# A nanobody against a DUF6953 family protein

The surface covered by this nanobody was a mostly helical face of a DUF6953 family protein from Pseudomonadota, where aromatic and aliphatic side chains lay among charged ones. All structures and binding effects here were computed, and none should be taken as a laboratory result.

Target sequence: MKATASDAAAWMKNFIESNAILYQEVAVGEIIRQFGDHLSTVNSNGNLAISAAVLKVFNTITGNDVVWVRSERMWRKRQPYDSPGRQQP

Starting nanobody: QVQLQESGGGLVQAGGSLRLSCAGSGRLSDYEFVAWFRQAPGKEREFVSSIYFDNGLTVYRDSVKGRFTIARDNAANAVYLQMNSLKPEDTAVYYCAAYDRPSNKLYWGQGTQVTVSS

The two are predicted to dock like this:
């Protein structure tokens, strides 16, 4: 039975809870290794990326509590200094 | 729980090279991966490179691909980061970390300073 998008998303959330920060490069590598390459995709730049299905669940279960920091390509918990919304510069 | 110590940092001119070492108090091959991160003053810590011990898979941040090489040495119980063609923007404290999958925890070293002068 193949691992689901929910399994990978839960791992991502738990990783952030344990380690504070989750870099996209770490996440995609671990998702492929722990859950399988069916939960990965190739983005427009030709690089491995986390599947949209995983990100959809991840965004849902973390809500506004987790932000994406574009400049560092990583997720972390929201801080008082963050702008509204999930995306930060 | 492993204790990690980085070494090999220092001051180097742009275009130069440095080799960082990450040594562990316990067997690094018992961990899922070892990775290098860096943090420049006033910036958040960023991923640099990682290596998986079972199959040797390596991952690199795009900005260091072709310039940096991560390698493992199981006999020496160490992971290395060979940094070539260094640029001033590579100036940072470099940290190694080992990921323990059962505990879902990264264990961090104390960091080594790399300073690249123009």
């Amino acid at each position: 039975m193949k691992a689901t998008a929910s399994d990978a998303a839960a791992w991502m959330k738990n990783f952030i809870e344990s380690n504070a920060i989750l870099y996209q490069e770490v996440a995609v590598g671990e998702i492929i290794r722990q859950f399988g390459d069916h939960l990965s995709t190739v983005n427009s730049n030709g690089n491995l990326a986390i599947s949209a299905a995983v990100l959809k669940v991840f965004n849902t279960i973390t809500g506004n509590d987790v932000v994406w920091v574009r400049s560092e390509r990583m997720w972390r918990k929201r801080q008082p200094y963050d702008s509204p919304g999930r995306q930060q510069p | 729980q492993v204790q990690l110590q980085e070494s090999g940092g220092g001051l180097v001119q742009a275009g130069g090279s440095l080799r960082l070492s990450c040594a562990g108090s316990g067997r690094l091959s018992d961990y899922e991966f070892v990775a290098w991160f860096r943090q420049a003053p006033g910036k958040e810590r960023e991923f640099v490179s990682s290596i998986y011990f079972d199959n040797g898979l390596t991952v690199y941040r795009d900005s260091v691909k072709g310039r940096f090489t991560i390698a493992r040495d199981n006999a020496a119980n160490a992971v290395y980061l060979q940094m070539n063609s260094l640029k001033p923007e590579d100036t940072a404290v470099y940290y190694c970390a080992a990921y323990d999958r059962p505990s879902n925890k990264l264990y961090w070293g104390q960091g080594t300073q790399v300073t690249v002068s123009s």

Numbering runs sequentially along each chain, without an antibody scheme. Mutations were always in the binder, and each design was compared with the parent sequence, the best one up to that point.

## The loops along the target's helices

There was reason to expect that E32->Q + Y52->W + K105->N made binding stronger. In CDR1, Q32 gave up a salt bridge with target R33 but removed a negative charge near target E30. In CDR2, W52 kept the tyrosine's contacts with E30 and R33 and spread its larger ring over target V26 and G29. In CDR3, N105 lost a hydrogen bond to the backbone of target S18. Less repulsion and broader packing plausibly outweighed the losses, and this design became the parent sequence.

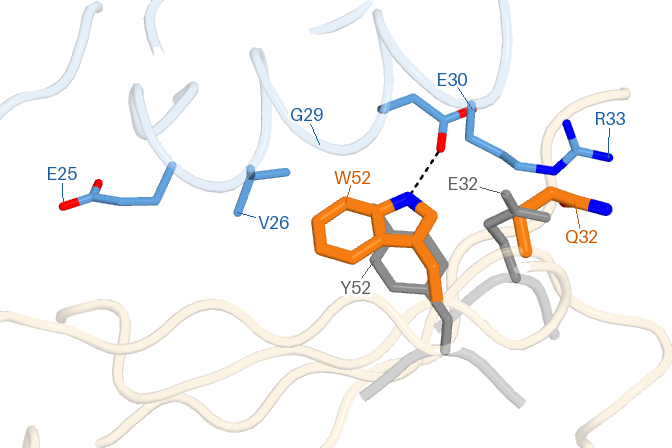
Y52->W and E32->Q by target V26, G29, E30 and R33, with old side chains gray, new ones orange and target residues blue. Each close-up shows one of several predicted models, with close polar atoms joined by dashes; the discussion ignores those that don't recur across predictions.

If R101->K + N104->D were engineered into CDR3, the target was predicted to find a far looser partner. R101 had formed a salt bridge with target E30, and N104 had hydrogen-bonded to the backbone of target N14. Aspartate lacks asparagine's donor group, a possible cause, but the binder could not be placed reliably enough to show new contacts.

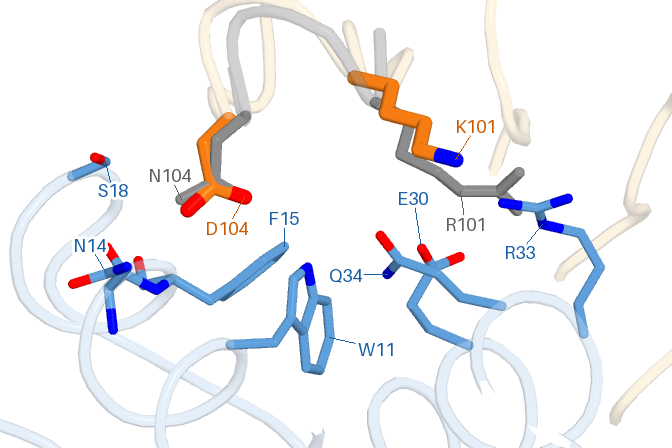
N104->D and R101->K near target N14, S18, E30 and Q34.

D54->S + L57->V + N104->Q left the modelled hold much looser, with no dependable pose. In CDR2, D54 had paired with target R33 and L57 had rested on target G29, and both replacements were shorter. Glutamine at 104 may have overshot the backbone of target N14.

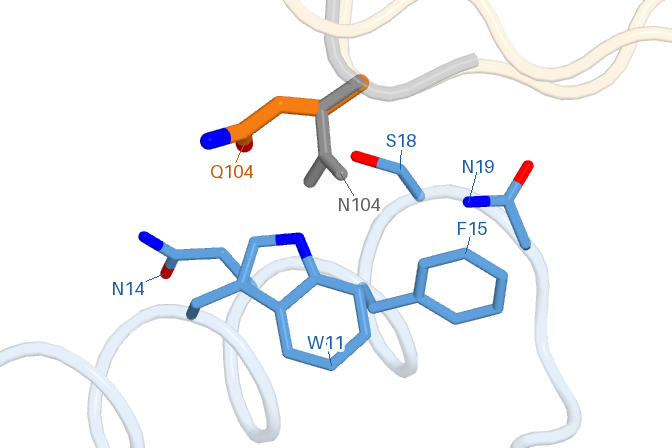
N104->Q, laid onto the parent's pose, near target N14, S18 and N19.

## CDR2 and CDR3 around target E30

The model returned greatly impaired binding for W52->Y + R101->T + N105->K. The binder gave up its broad ring over target V26 and G29 along with its salt bridge to E30, while N105 had only grazed the target. No trustworthy pose emerged to separate these effects.

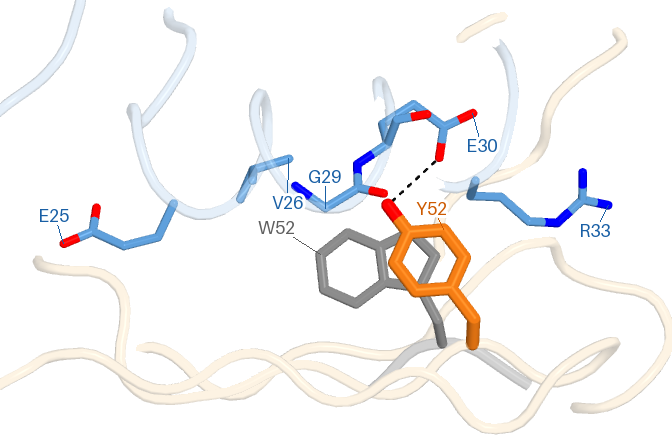
W52->Y beside target V26, G29, E30 and R33.

There were grounds to expect much weaker binding from V59->G + R101->L + L106->F, whose placement was uncertain. Glycine removed the CDR2 side chain lying against target E25, and leucine could not pair with E30. In CDR3, phenylalanine may have crowded the spot where L106 fitted against target F15 and N19.

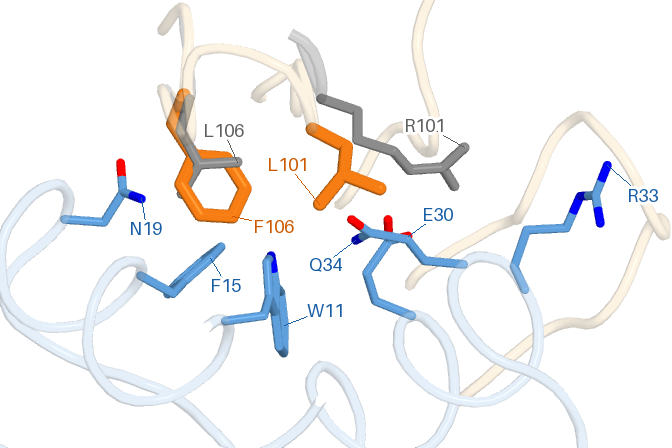
L106->F and R101->L, overlaid on the parent's pose, near target F15, N19 and E30.

With W52->F + R101->K built in, the target was predicted to meet a far looser partner, and no convincing pose was found. Both swaps looked conservative, but phenylalanine was smaller and could not donate the hydrogen bond that W52 had made to target E30.

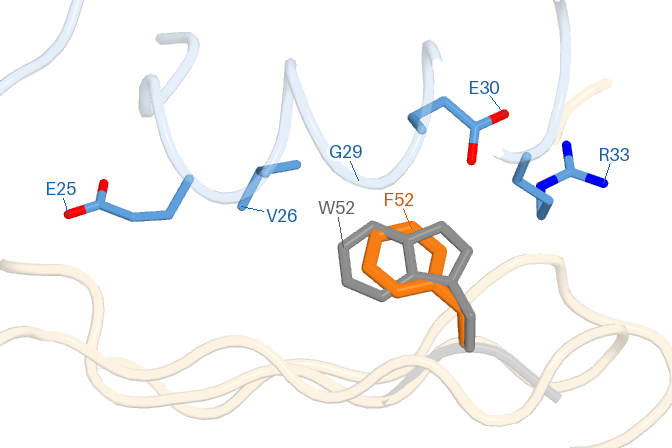
W52->F next to target V26, G29, E30 and R33.

## The patch at target W11, F15 and V26

F33->W + D54->L loosened the computed hold greatly and left the pose unresolved. Binder F33, in CDR1, had sat against target V26, where tryptophan may have been too bulky. Leucine at 54 offered target R33 no polar partner.

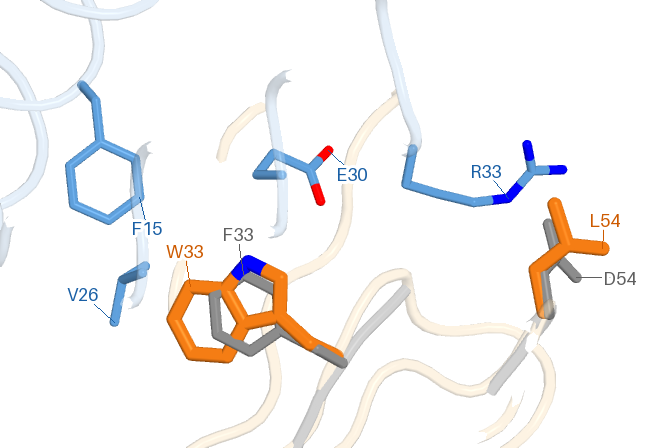
F33->W and D54->L, superimposed on the parent's pose, near target V26 and R33.

For R101->Y + L106->T, the prediction was severely impaired binding, without a reliable pose. Tyrosine gave up the salt bridge to target E30. Threonine, short and polar, probably covered target F15 less well than leucine had.

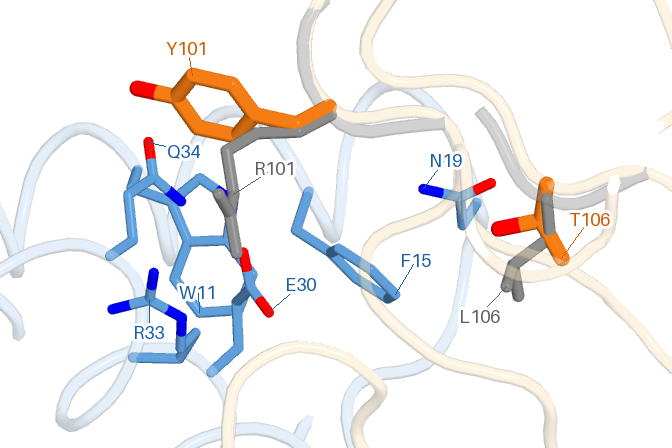
R101->Y and L106->T, laid onto the parent's pose, near target F15, N19, E30 and Q34.

W52->N + R101->G + L106->S was expected to make binding far weaker. All three mutations shrank side chains that had lain against the target, from F15 to Q34. The lost packing may explain why the model could not settle on a position for the binder.

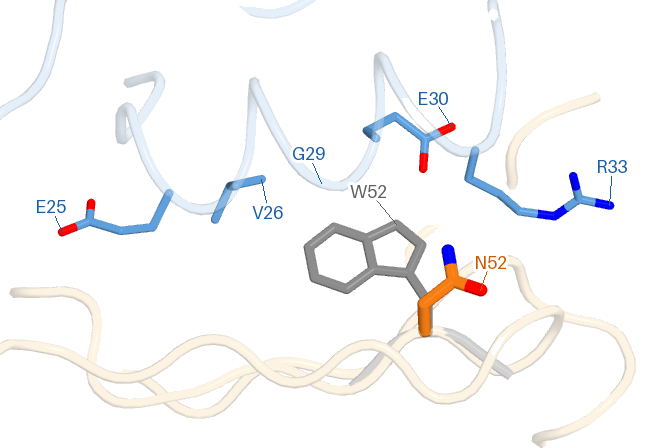
W52->N, overlaid on the parent's pose, by target V26, G29, E30 and R33.

Engineering in W52->Y + R101->Y was predicted to give the target a much looser partner, with an uncertain pose. Tyrosine had served at 52 in the starting nanobody, so it may have been inadequate only in this combination, with less cover over target V26 and no salt bridge to E30.

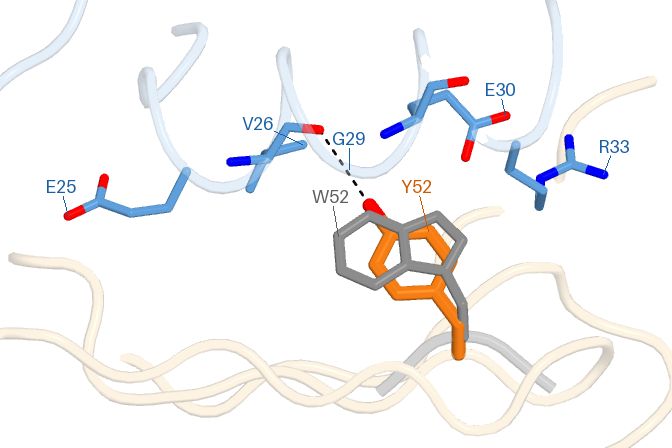
W52->Y against target V26, G29, E30 and R33.

F33->N + Y99->H left the predicted grip far looser and the placement doubtful. In CDR3, Y99 had hydrogen-bonded to target W11 and leaned on F15 and E30, while binder F33 had covered target V26. Smaller, more polar side chains likely suited this hydrophobic patch poorly.

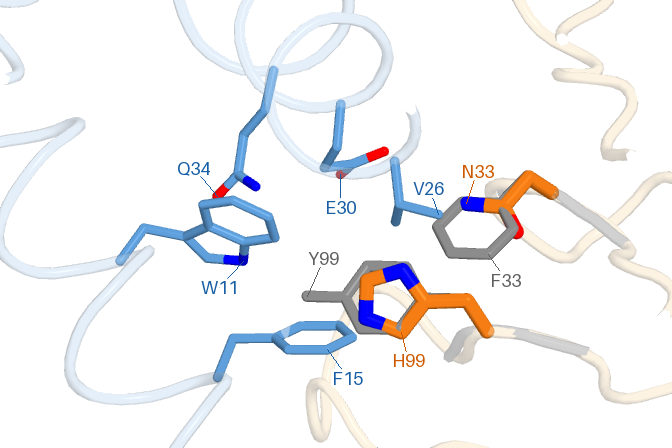
Y99->H and F33->N, set on the parent's pose, near target W11, F15 and V26.

## The edge at target R33 and Q34

The model's output for W52->Y + R101->N was sharply impaired binding. Once more a smaller ring over target V26 and G29 came with the loss of arginine's reach to E30 and Q34. Lacking a credible pose, the model could not show which mattered more.

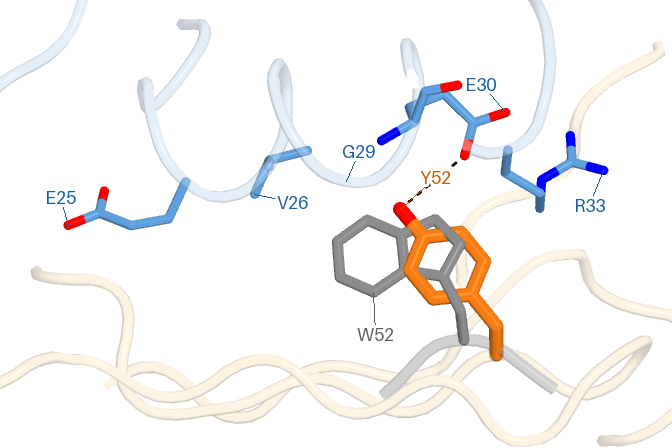
W52->Y among target V26, G29, E30 and R33.

There was reason to expect stronger binding from Q32->S + R101->Y. Q32 had only brushed target E30, whereas the small hydroxyl-bearing S32 hydrogen-bonded to both E30 and R33. Y101 lay against target R33, where arginine had brought a like charge. Binder L57 also gained contact with target L48, and Y99 nestled against target W11. The salt bridge to E30 was thus dispensable here, and the earlier Y101 designs may have suffered from their accompanying mutations or from lacking S32. This became the parent sequence.

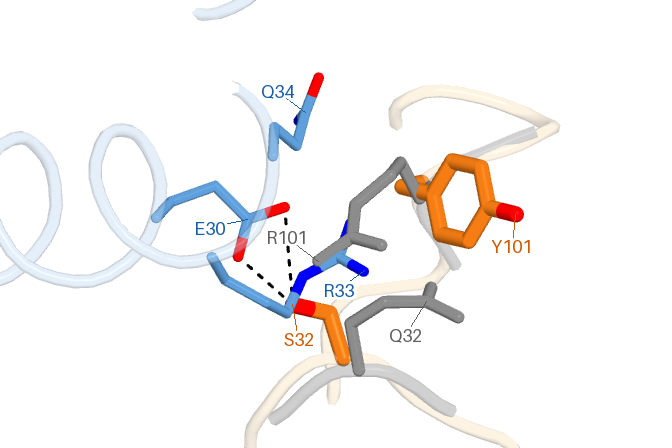
R101->Y and Q32->S beside target E30, R33 and Q34.

If D54->Q + N105->K were added, the target was predicted to find a tighter partner. Q54 traded the salt bridge with target R33 for a hydrogen bond and stayed in contact with it. K105, like the asparagine before it, only skimmed the target around N19. These contacts did not clearly explain the gain. Both mutations were carried forward into the parent sequence, where Y101 now hydrogen-bonded to and rested on target Q34.

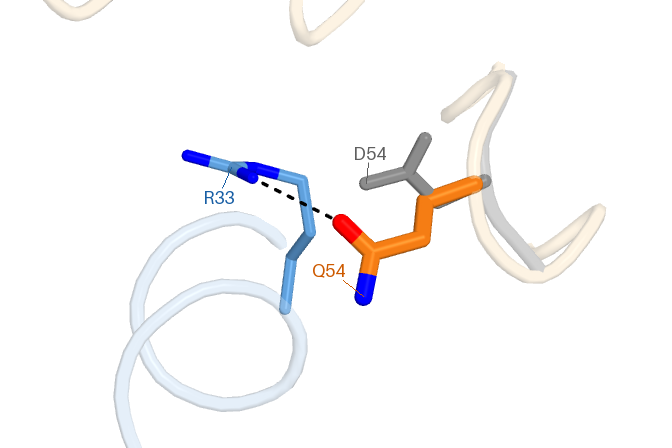
D54->Q next to target R33.

F33->H + Y101->H left the modelled hold much looser, with no secure pose. Histidine's smaller, more polar ring may have covered target V26 poorly from position 33 and fallen short of target Q34 from 101.

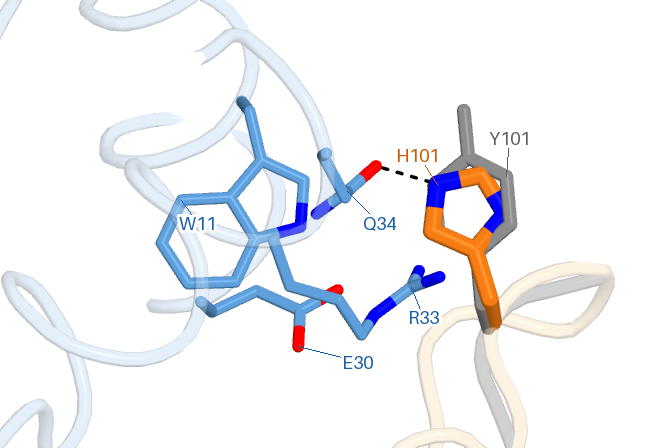
Y101->H near target E30, R33 and Q34.

The model predicted heavily impaired binding for S32->N + Y99->S + Y101->W and could not place the binder with confidence. Serine removed the ring that had met target W11 and F15. The larger residues at 32 and 101 may also have disturbed hydrogen bonds to target E30, R33 and Q34.

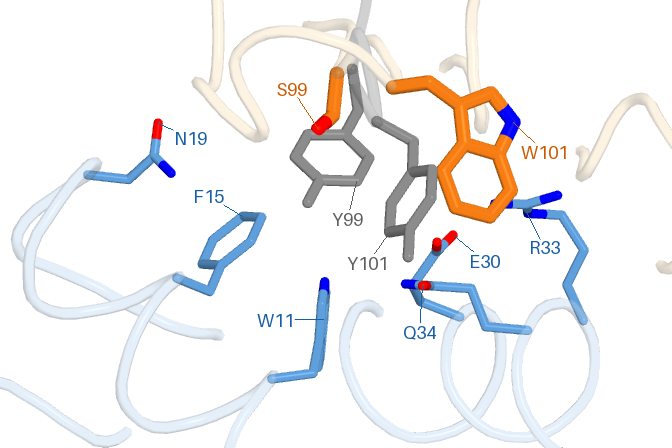
Y99->S and Y101->W near target W11, F15, E30 and Q34.

## The whole interface

The best design carried E32->S + Y52->W + D54->Q + R101->Y, with lysine restored at 105. It was predicted to bind far better than the start, with a confidently modelled interface.

Final nanobody: QVQLQESGGGLVQAGGSLRLSCAGSGRLSDYSFVAWFRQAPGKEREFVSSIWFQNGLTVYRDSVKGRFTIARDNAANAVYLQMNSLKPEDTAVYYCAAYDYPSNKLYWGQGTQVTVSS

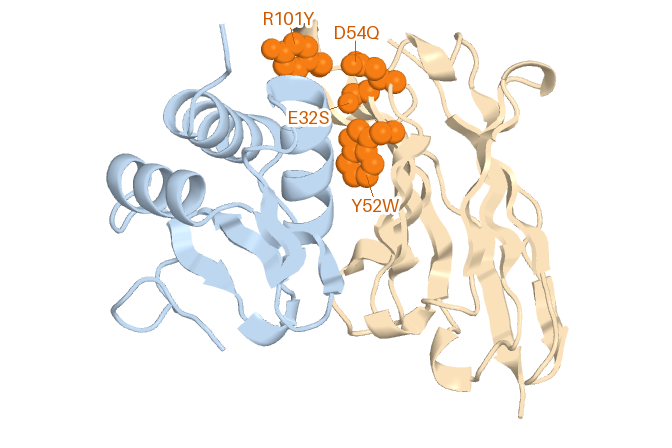
The final complex, with the target pale blue, the binder pale orange and side chains differing from the start as orange spheres.

No mutation was tried alone, so these preferences were inferred from combinations. The predictions favored large hydrophobic side chains at the center: binder W52 over target V26 and G29, F33 on V26, Y99 against W11 and F15, and L106 on F15. Around target E30, R33 and Q34, they favored neutral hydrogen-bonding residues, namely S32, Q54 and Y101, over the original charged ones. Binder N104 held the backbone of target N14, L57 and V59 added packing, and framework F37 and F47 covered target Y23. Position 105 accepted lysine or asparagine.

The predictions argued against combinations that shrank the side chains at 52 or 99, or replaced F33, N104 or L106, even with close chemical relatives.